# Candidate changes in a nanobody against an archaeal PRC-barrel protein

What can a binder do with a tryptophan on the edge of a protein's strands? Here that tryptophan belongs to the target, the PRC-barrel domain-containing protein from Archaea (the chain shown may be one domain of it). Around it lie other nonpolar side chains, with lysines close by. The binder is a nanobody, which meets the target mostly through its three CDR loops.

The structures are computed, and the binding effects, however plausible, are only predictions, not measurements.

Target sequence: MVTVSKINGMKVITSDAYTLGEIDGVRMDPNAWKITHLQIDLMEDAIRDLAYKKPLLGSVRICVPVDIVNMFGDVITLKTSLQQLRDSPVCSNKKSDK

Starting nanobody, the first template: QVQLVESGGGLVQAGGSLRLSCAASGRTSSILFMGWFRQAPGKERESVAAIDWSDGDTHYADSVKGRFTISRDNSKNTVYLQMNSLKPEDTAVYYCAARALVLSGGGIFLAYWGQGTQVTVSS

The predicted pose of the binder on its target:
């Protein structure tokens, strides 16, 4: 039996085969006990191609709803193309986000 | 699959303390979050506390903030709920819960629940 120990660091790939970045966390609604979003630390190319401003202190992290995930495999694939992610919100820095 | 076993419930006077434990076994490496819920008779089950298994970040219901503390022992795959300054309103069955991701077959988010432990706070 293969046990998967961590989701953080898994690469995320769009439906049009664009490498978006890596998982940097998972968000949960603690009242509903429901996983809601994946946090994705964008690669530099994705920051530029989605027209985010690169912050002085590092990277851009976006939050995508789990319902747009196509498959969790060796990589995570999305149902959406790069262009369809253009308006994805930057994640809050709150650790216990709701 | 993950199995959760609660312990530490019982009867305590108002103002007293209890420490609940929940031991996780099985595919524990798949766990993303652990937490505690409670259900009083005639009421909906409600969130009490939760902990992110990767970074230890915590969340508490407003009704228990400052009185309850969730913590973990990674070496034992165990989560604890230290309940201080207990009130009769805290009387409920307390359930341990886990959220996990199993990547077999394309990924599934699973929820696991313990059988519950009774906490009764007398006035």
């Amino acid at each position: 039996m293969v046990t998967v120990s961590k989701i953080n660091g898994m690469k995320v790939i769009t439906s049009d085969a664009y490498t978006l970045g890596e998982i940097d966390g998972v968000r949960m609604d603690p009242n509903a006990w429901k996983i809601t979003h994946l946090q994705i630390d964008l690669m530099e190319d994705a920051i530029r191609d989605l027209a985010y401003k690169k912050p002085l202190l590092g990277s851009v992290r976006i939050c995508v709803p789990v319902d747009i995930v196509n498959m969790f495999g060796d990589v995570i694939t999305l149902k959406t193309s790069l262009q369809q992610l253009r308006d994805s919100p930057v994640c809050s820095n709150k650790k216990s986000d709701k | 699959q993950v199995q959760l076993v609660e312990s530490g419930g019982g009867l305590v006077q108002a103002g007293g303390s209890l420490r609940l434990s929940c031991a996780a076994s099985g595919r524990t490496s798949s766990i993303l979050f652990m937490g505690w819920f409670r259900q009083a008779p005639g009421k909906e089950r409600e969130s009490v506390a939760a902990i992110d298994w990767s970074d230890g970040d915590t969340h508490y219901a407003d009704s228990v903030k400052g009185r309850f503390t969730i913590s973990r022992d990674n070496s034992k795959n165990t989560v604890y709920l230290q309940m201080n300054s207990l009130k009769p309103e805290d009387t409920a069955v307390y359930y341990c819960a886990a959220r996990a991701l199993v990547l077999s077959g394309g990924g599934i988010f699973l929820a696991y629940w313990g059988q519950g432990t009774q906490v009764t706070v007398s006035s």

Numbering is sequential along each chain, not an antibody scheme. The tryptophan is Trp33. Strand residues Met28, Ile35 and Phe72 extend the nonpolar surface, while Lys6 and Lys94 sit in loops. Each candidate below is compared with the template, the best design so far.

## A50K + D57T

Problem: In CDR2, the binder's Ala50 rests on target Trp33, and Asp57 hydrogen-bonds with Ser96 while lying against Lys95. What happens if a lysine replaces the alanine and a threonine the aspartate?

Solution: Predicted affinity decreases sharply, and the template stays. The model gives no reliable placement for either new side chain. A likely reason is that a long, charged lysine suits the tryptophan poorly and threonine gives up a negative charge near Lys95, but the two effects can't be separated.

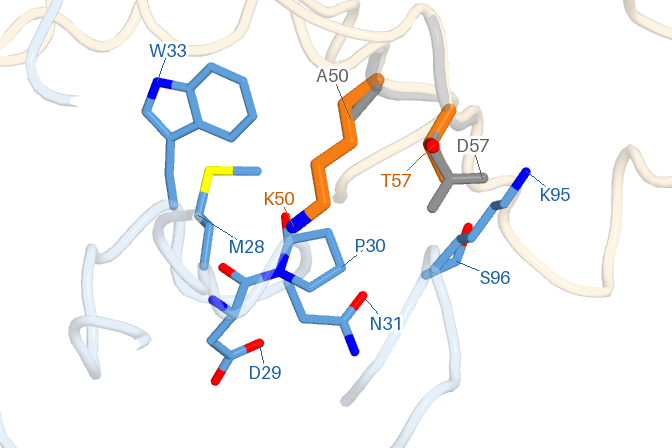
Close-up of A50K + D57T laid onto the earlier design's pose, near target Trp33, Lys95 and Ser96, with the old side chains gray, the new ones orange and the target's residues blue. Here and below, any dashes link polar atoms that lie close in one sampled model; the text follows the consensus of the predictions, so the two can differ.

## G106E

Problem: Gly106 in CDR3 has no side chain, and its backbone pairs with the backbone of target Phe72 through a hydrogen bond. Can a glutamate stand here?

Solution: The candidate is predicted to bind worse, so glycine remains. The new residue's position is too uncertain to read contacts from. Perhaps a bulky, charged side chain is unwelcome beside Met71 and Phe72, both nonpolar.

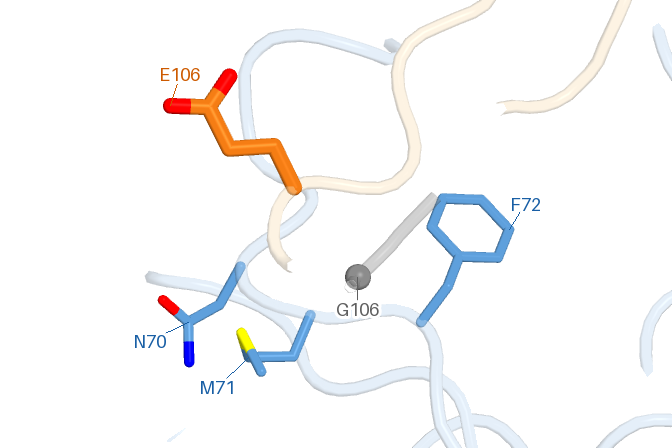
Close-up of G106E with target residues Asn70, Met71 and Phe72.

## R99Y

Problem: Arg99, in CDR3, lies over target Trp33 and Ile35, and its side chain hydrogen-bonds to the backbone of Trp33. Would a tyrosine, aromatic and uncharged, serve as well?

Solution: The change is expected to reduce affinity, and the template keeps its arginine. Tyrosine has no dependable modelled position, so the contacts do not explain the result. One possibility is that it fails to replace the arginine's hydrogen bond.

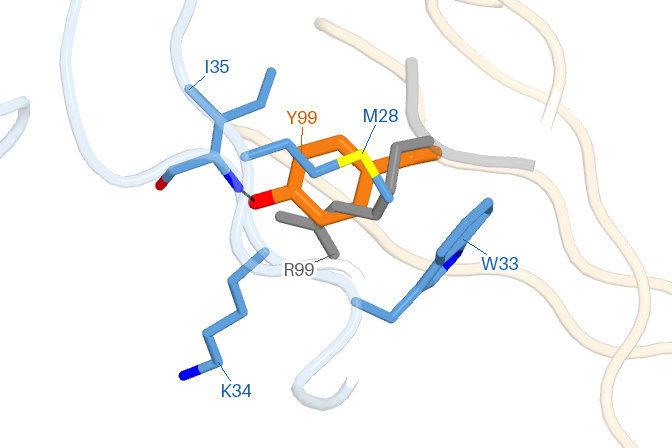
Close-up of R99Y with target residues Met28, Trp33, Lys34 and Ile35.

## S29N + L32I

Problem: Two CDR1 residues change together. Ser29 sits against target Ser5, and Leu32 only grazes Ile7 and Ile35. What do a larger polar residue and a reshaped nonpolar one do?

Solution: The modelled interface deteriorates, and neither change is kept. No trustworthy contacts emerge for Asn29 or Ile32. Leucine and isoleucine are alike in size and polarity, so simple chemistry offers no firm reason, and the pair leaves the blame undivided.

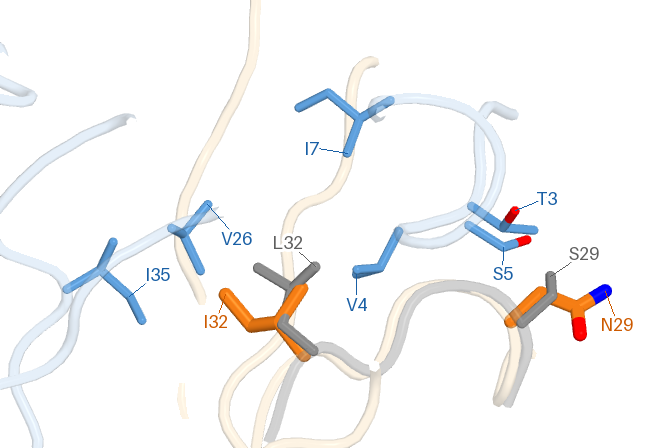
Close-up of S29N + L32I with target residues including Ser5, Ile7 and Ile35.

## A98N

Problem: Ala98 in CDR3 uses its backbone to hydrogen-bond to target Trp33. Since the backbone is present in any residue, does it matter if the side chain becomes asparagine?

Solution: It seems to matter a great deal: predicted affinity falls steeply, and Ala98 stays in the template. The pose of the new residue is unclear. The larger, polar side chain may disturb the loop that holds this hydrogen bond in place.

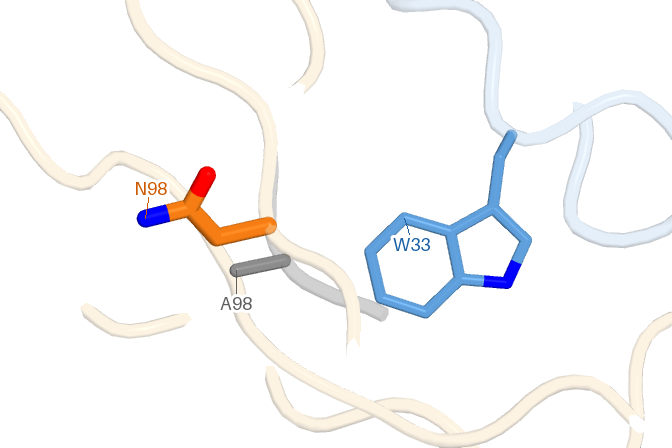
Close-up of A98N with target residue Trp33.

## M34L + G106I

Problem: Met34 in CDR1 merely brushes target Trp33, while Gly106 in CDR3 keeps its backbone hydrogen bond with Phe72. What if leucine and isoleucine take their places?

Solution: This candidate, too, is predicted to bind worse, and the template is unchanged. Neither residue is placed with confidence. Both newcomers are nonpolar, like the surface they face, so polarity is not an obvious culprit. Added bulk at position 106 is one possible cause, though the test does not isolate it.

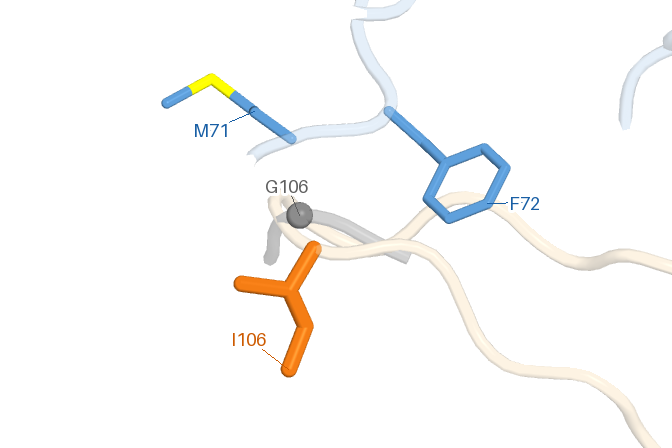
Close-up of G106I with target residues Met71 and Phe72.

## S29D + S30G

Problem: Ser29 lies against target Ser5, and its CDR1 neighbor Ser30 makes slight contact with Val4. Does an aspartate followed by a glycine suit this edge?

Solution: The pair is expected to enhance affinity, and both changes enter the template. Asp29 still lies against Ser5, and Gly30 now touches that serine lightly. The contacts hardly differ, so they explain little. A negative charge in the neighborhood of Lys6 may help, but the share owed to each change is unknown.

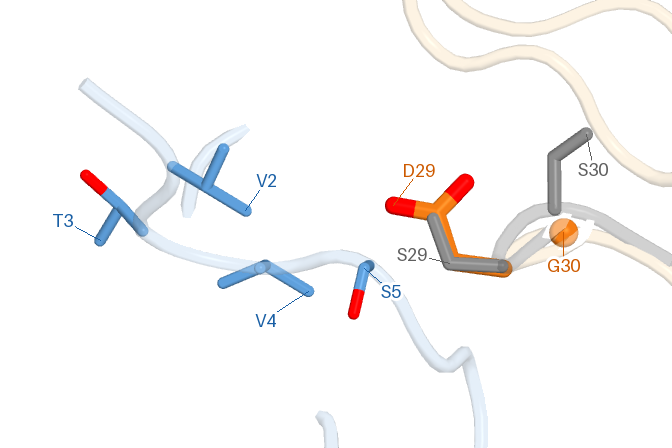
Close-up of S29D + S30G with target residues Val2, Thr3, Val4 and Ser5.

## D55E + F109D

Problem: Asp55 in CDR2 forms a salt bridge with target Lys94. Phe109 in CDR3 lies among Ile35, Val66 and Phe72. What follows from lengthening the acid and turning the phenylalanine into another acid?

Solution: The predicted loss is large, so the template keeps both residues. No clear contacts can be assigned to the replacements. Glutamate preserves the charge at position 55, whereas aspartate puts a new charge against a nonpolar patch. The second change is therefore the likelier source of trouble, although the two are never tested apart.

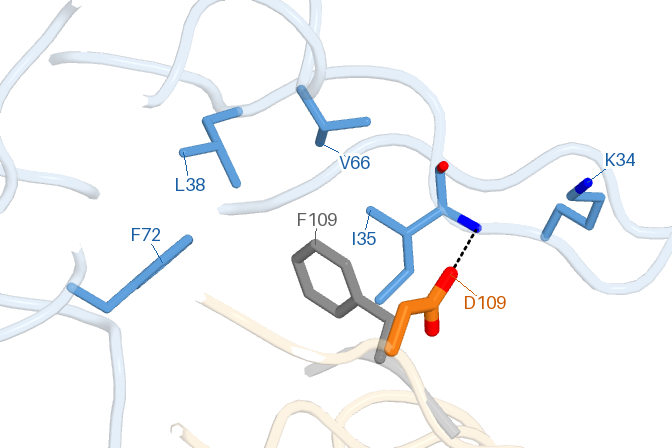
Close-up of F109D with target residues Lys34, Ile35, Leu38, Val66 and Phe72.

## A50G + D52E

Problem: Ala50 again rests on target Trp33, and nearby Asp52, also in CDR2, just reaches Val26. Can the first lose its methyl group while the second grows longer?

Solution: The modelled interface deteriorates badly, and the changes are dropped. Where the new residues sit is not resolved. Glycine offers no side chain to the tryptophan, which may account for part of the loss, but the longer acid could contribute as well.

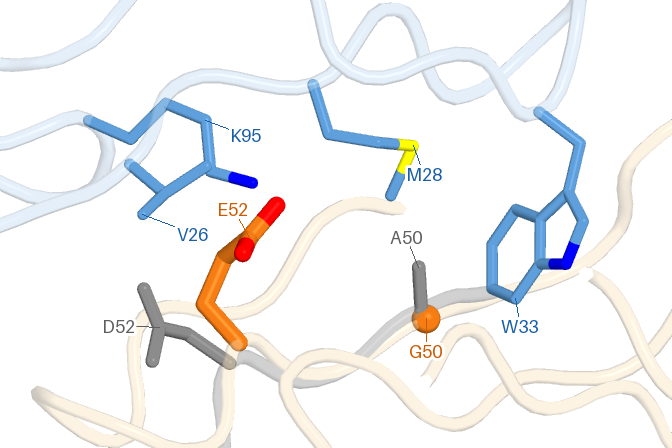
Close-up of A50G + D52E laid onto the earlier design's pose, with target residues Val26, Met28, Trp33 and Lys95.

## L101F

Problem: Leu101 in CDR3 sits against target Ile7 and Phe72. Does a larger, aromatic side chain find more to hold?

Solution: Yes, by prediction: affinity increases, and Phe101 joins the template. It keeps both old contacts and adds Met10. Elsewhere, Phe109 gains contact with Ile7, while Gly106 loses its backbone hydrogen bond with Phe72. The extra nonpolar surface probably outweighs that loss.

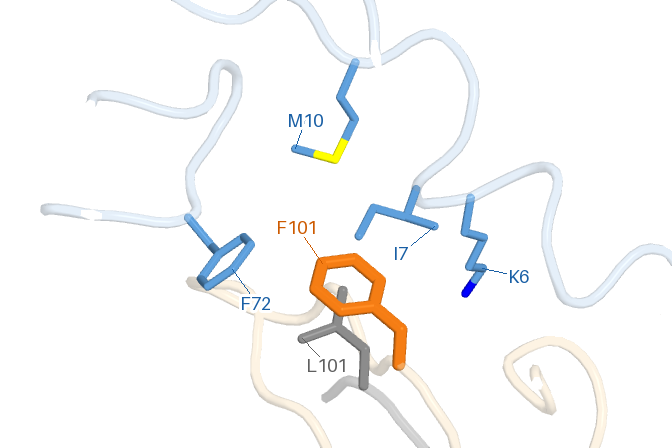
Close-up of L101F with target residues Lys6, Ile7, Met10 and Phe72.

## D55S + F101L

Problem: Asp55 holds its salt bridge with target Lys94, and Phe101 covers Ile7, Met10 and Phe72. What if serine removes the charge and leucine returns at position 101?

Solution: The candidate is predicted to bind worse, so the template keeps Asp55 and Phe101. Ser55 settles on nothing in the target, and Leu101 no longer reaches Met10. Asp52 also loses a salt bridge with Lys94. New contacts from Phe33 to Trp33 and from Leu103 to Val2 do not make up for this. Lost charge pairing and lost nonpolar contact both fit the result.

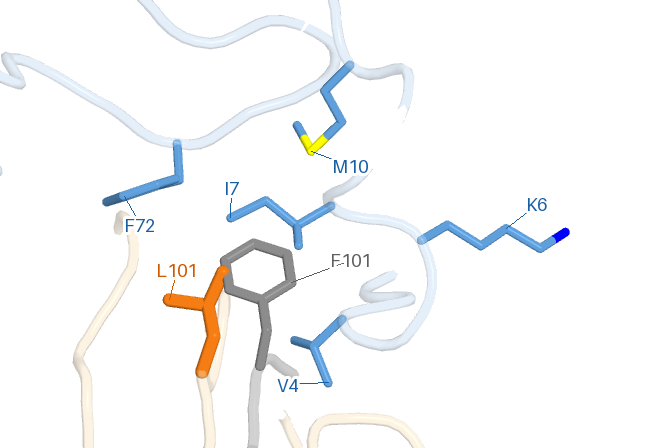
Close-up of F101L with target residues Val4, Lys6, Ile7, Met10 and Phe72.

## D29T + A97N

Problem: Asp29 in CDR1 lightly touches target Val4 and Lys6. Ala97 in CDR3 rests on Trp33. Can threonine and asparagine replace them?

Solution: Predicted affinity drops heavily, and the template stands. The model is unsure of both new side chains. Threonine gives up the negative charge near Lys6, and asparagine brings polarity and bulk to the tryptophan. Either could hurt, and nothing here says which does more.

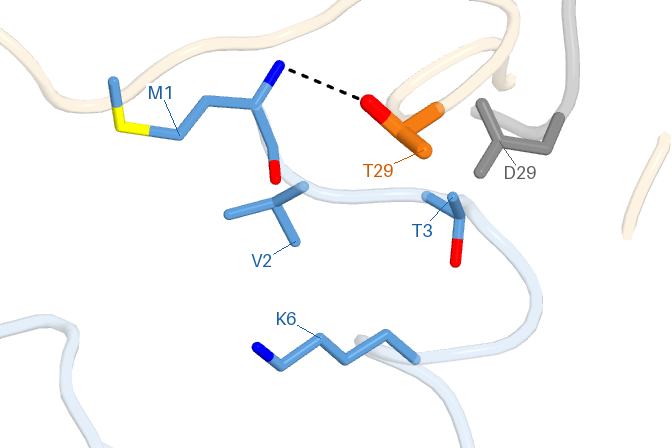
Close-up of D29T with target residues Met1, Val2, Thr3 and Lys6.

## G30T + M34F

Problem: Gly30 has no lasting contact with the target, and Met34 brushes Trp33. Both are in CDR1. Is there anything to gain from a threonine and a phenylalanine?

Solution: The predicted affinity is about the same, and the template is not replaced. Thr30 makes faint contact with Ser5, Phe34 touches Trp33 no more firmly than methionine did, and Ala50 loses its hold on Trp33. Small gains and losses may simply cancel.

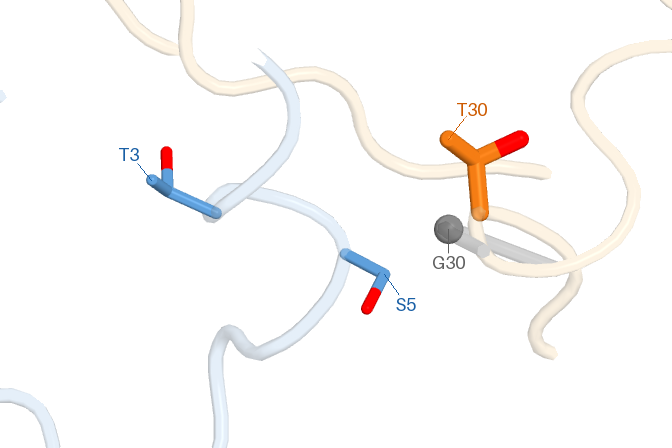
Close-up of G30T with target residues Thr3 and Ser5.

## R99Y on the current template

Problem: Arg99 still lies over target Trp33 and Ile35, but Phe101 and the altered CDR1 now surround it. Does tyrosine fare differently in this setting?

Solution: It is predicted to bind far worse, and arginine stays. Yet Tyr99 itself looks well placed: it contacts Met28, Trp33 and Ile35, and its side chain hydrogen-bonds to the backbone of Trp33. Phe101 and Tyr112 gain contacts too. The losses lie elsewhere: Ala98 gives up its backbone hydrogen bond to Trp33, Trp113 leaves Trp33, and Phe33 leaves Ile35. These may outweigh the gains.

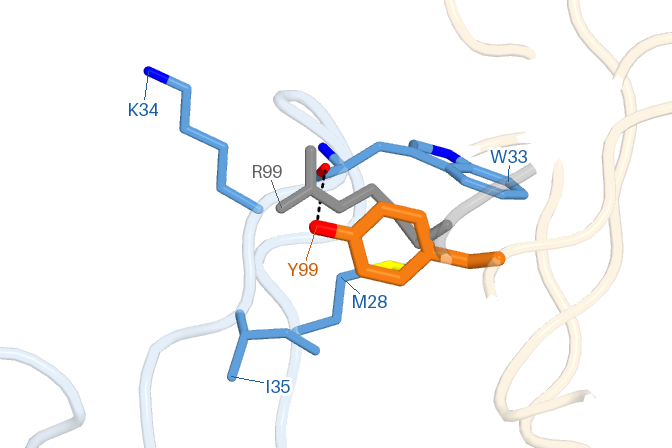
Close-up of R99Y in the later template with target residues Met28, Trp33, Lys34 and Ile35.

## R99L + G106V

Problem: Arg99 covers target Trp33 and Ile35, and Gly106 now only skims Phe72. What do two nonpolar side chains, leucine and valine, do in their places?

Solution: The modelled interface improves, and both changes are carried into the template. Leu99 contacts Met28, Trp33 and Lys34, Val106 reaches Met71, and Phe33 gains Trp33. Nonpolar side chains plausibly suit this nonpolar surface, but the benefit belongs to the pair as tested.

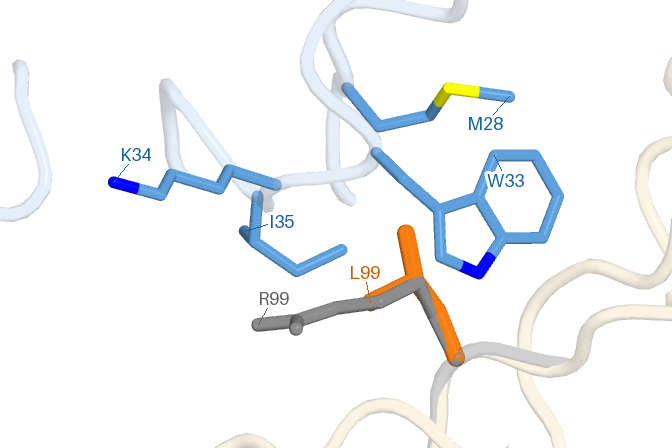
Close-up of R99L with target residues Met28, Trp33, Lys34 and Ile35.

## A97L + L99A

Problem: Ala97 rests on target Trp33, and Leu99 spans Met28, Trp33 and Lys34. Can the larger and smaller side chains trade places?

Solution: Predicted affinity decreases greatly, and the template remains. The new arrangement has no dependable pose. The same side chains are present in swapped order, so total nonpolar content cannot be the issue. Size at each position probably is.

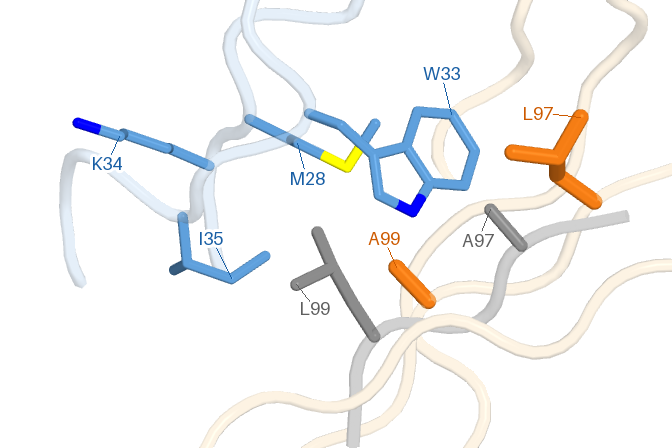
Close-up of A97L + L99A with target residues Met28, Trp33, Lys34 and Ile35.

## The best design

The overall best carries S29D, S30G, R99L, L101F and G106V, and is predicted to bind far better than the starting nanobody.

Final sequence: QVQLVESGGGLVQAGGSLRLSCAASGRTDGILFMGWFRQAPGKERESVAAIDWSDGDTHYADSVKGRFTISRDNSKNTVYLQMNSLKPEDTAVYYCAALAFVLSGVGIFLAYWGQGTQVTVSS

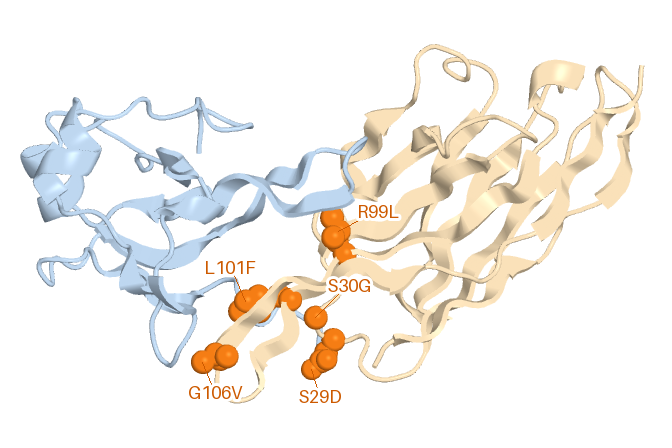
The whole final complex, with the target pale blue, the binder pale orange and the side chains that differ from the start shown as orange spheres.

## What this target wants from a binder

The predictions favor a nonpolar center built around target Trp33. Phe33, Phe37, Ala50, Ala97, Leu99 and Trp113 of the binder all meet it, and the backbone of Ala98 hydrogen-bonds to it. Small residues look best at 50, 97 and 98. Only the loss at 98 is seen in isolation, since the changes at 50 and 97 always came with others.

At position 99, leucine is favored, though it was tested together with G106V. Tyrosine fares poorly in both settings, even when it makes good contacts of its own, so a new contact is worth little if its neighbors let go.

A second nonpolar patch, with Ile7, Met10, Ile35, Leu38 and Phe72, favors aromatic side chains at 101 and 109. The gain from Phe101 is seen on its own, while the case against a charge at 109 rests on a paired test. Position 106 is less settled: glutamate alone is predicted to hurt, isoleucine fails alongside M34L, and valine succeeds alongside R99L.

At the rim, acids suit the lysines. In the final model Asp29 pairs with Lys6 and Asp52 with Lys94. Keeping Asp55 also seems prudent, though its changes were never tested alone. What to avoid, on these predictions, is charge against the nonpolar patches, bulk where alanine meets Trp33, and the loss of acids near Lys6 and Lys94.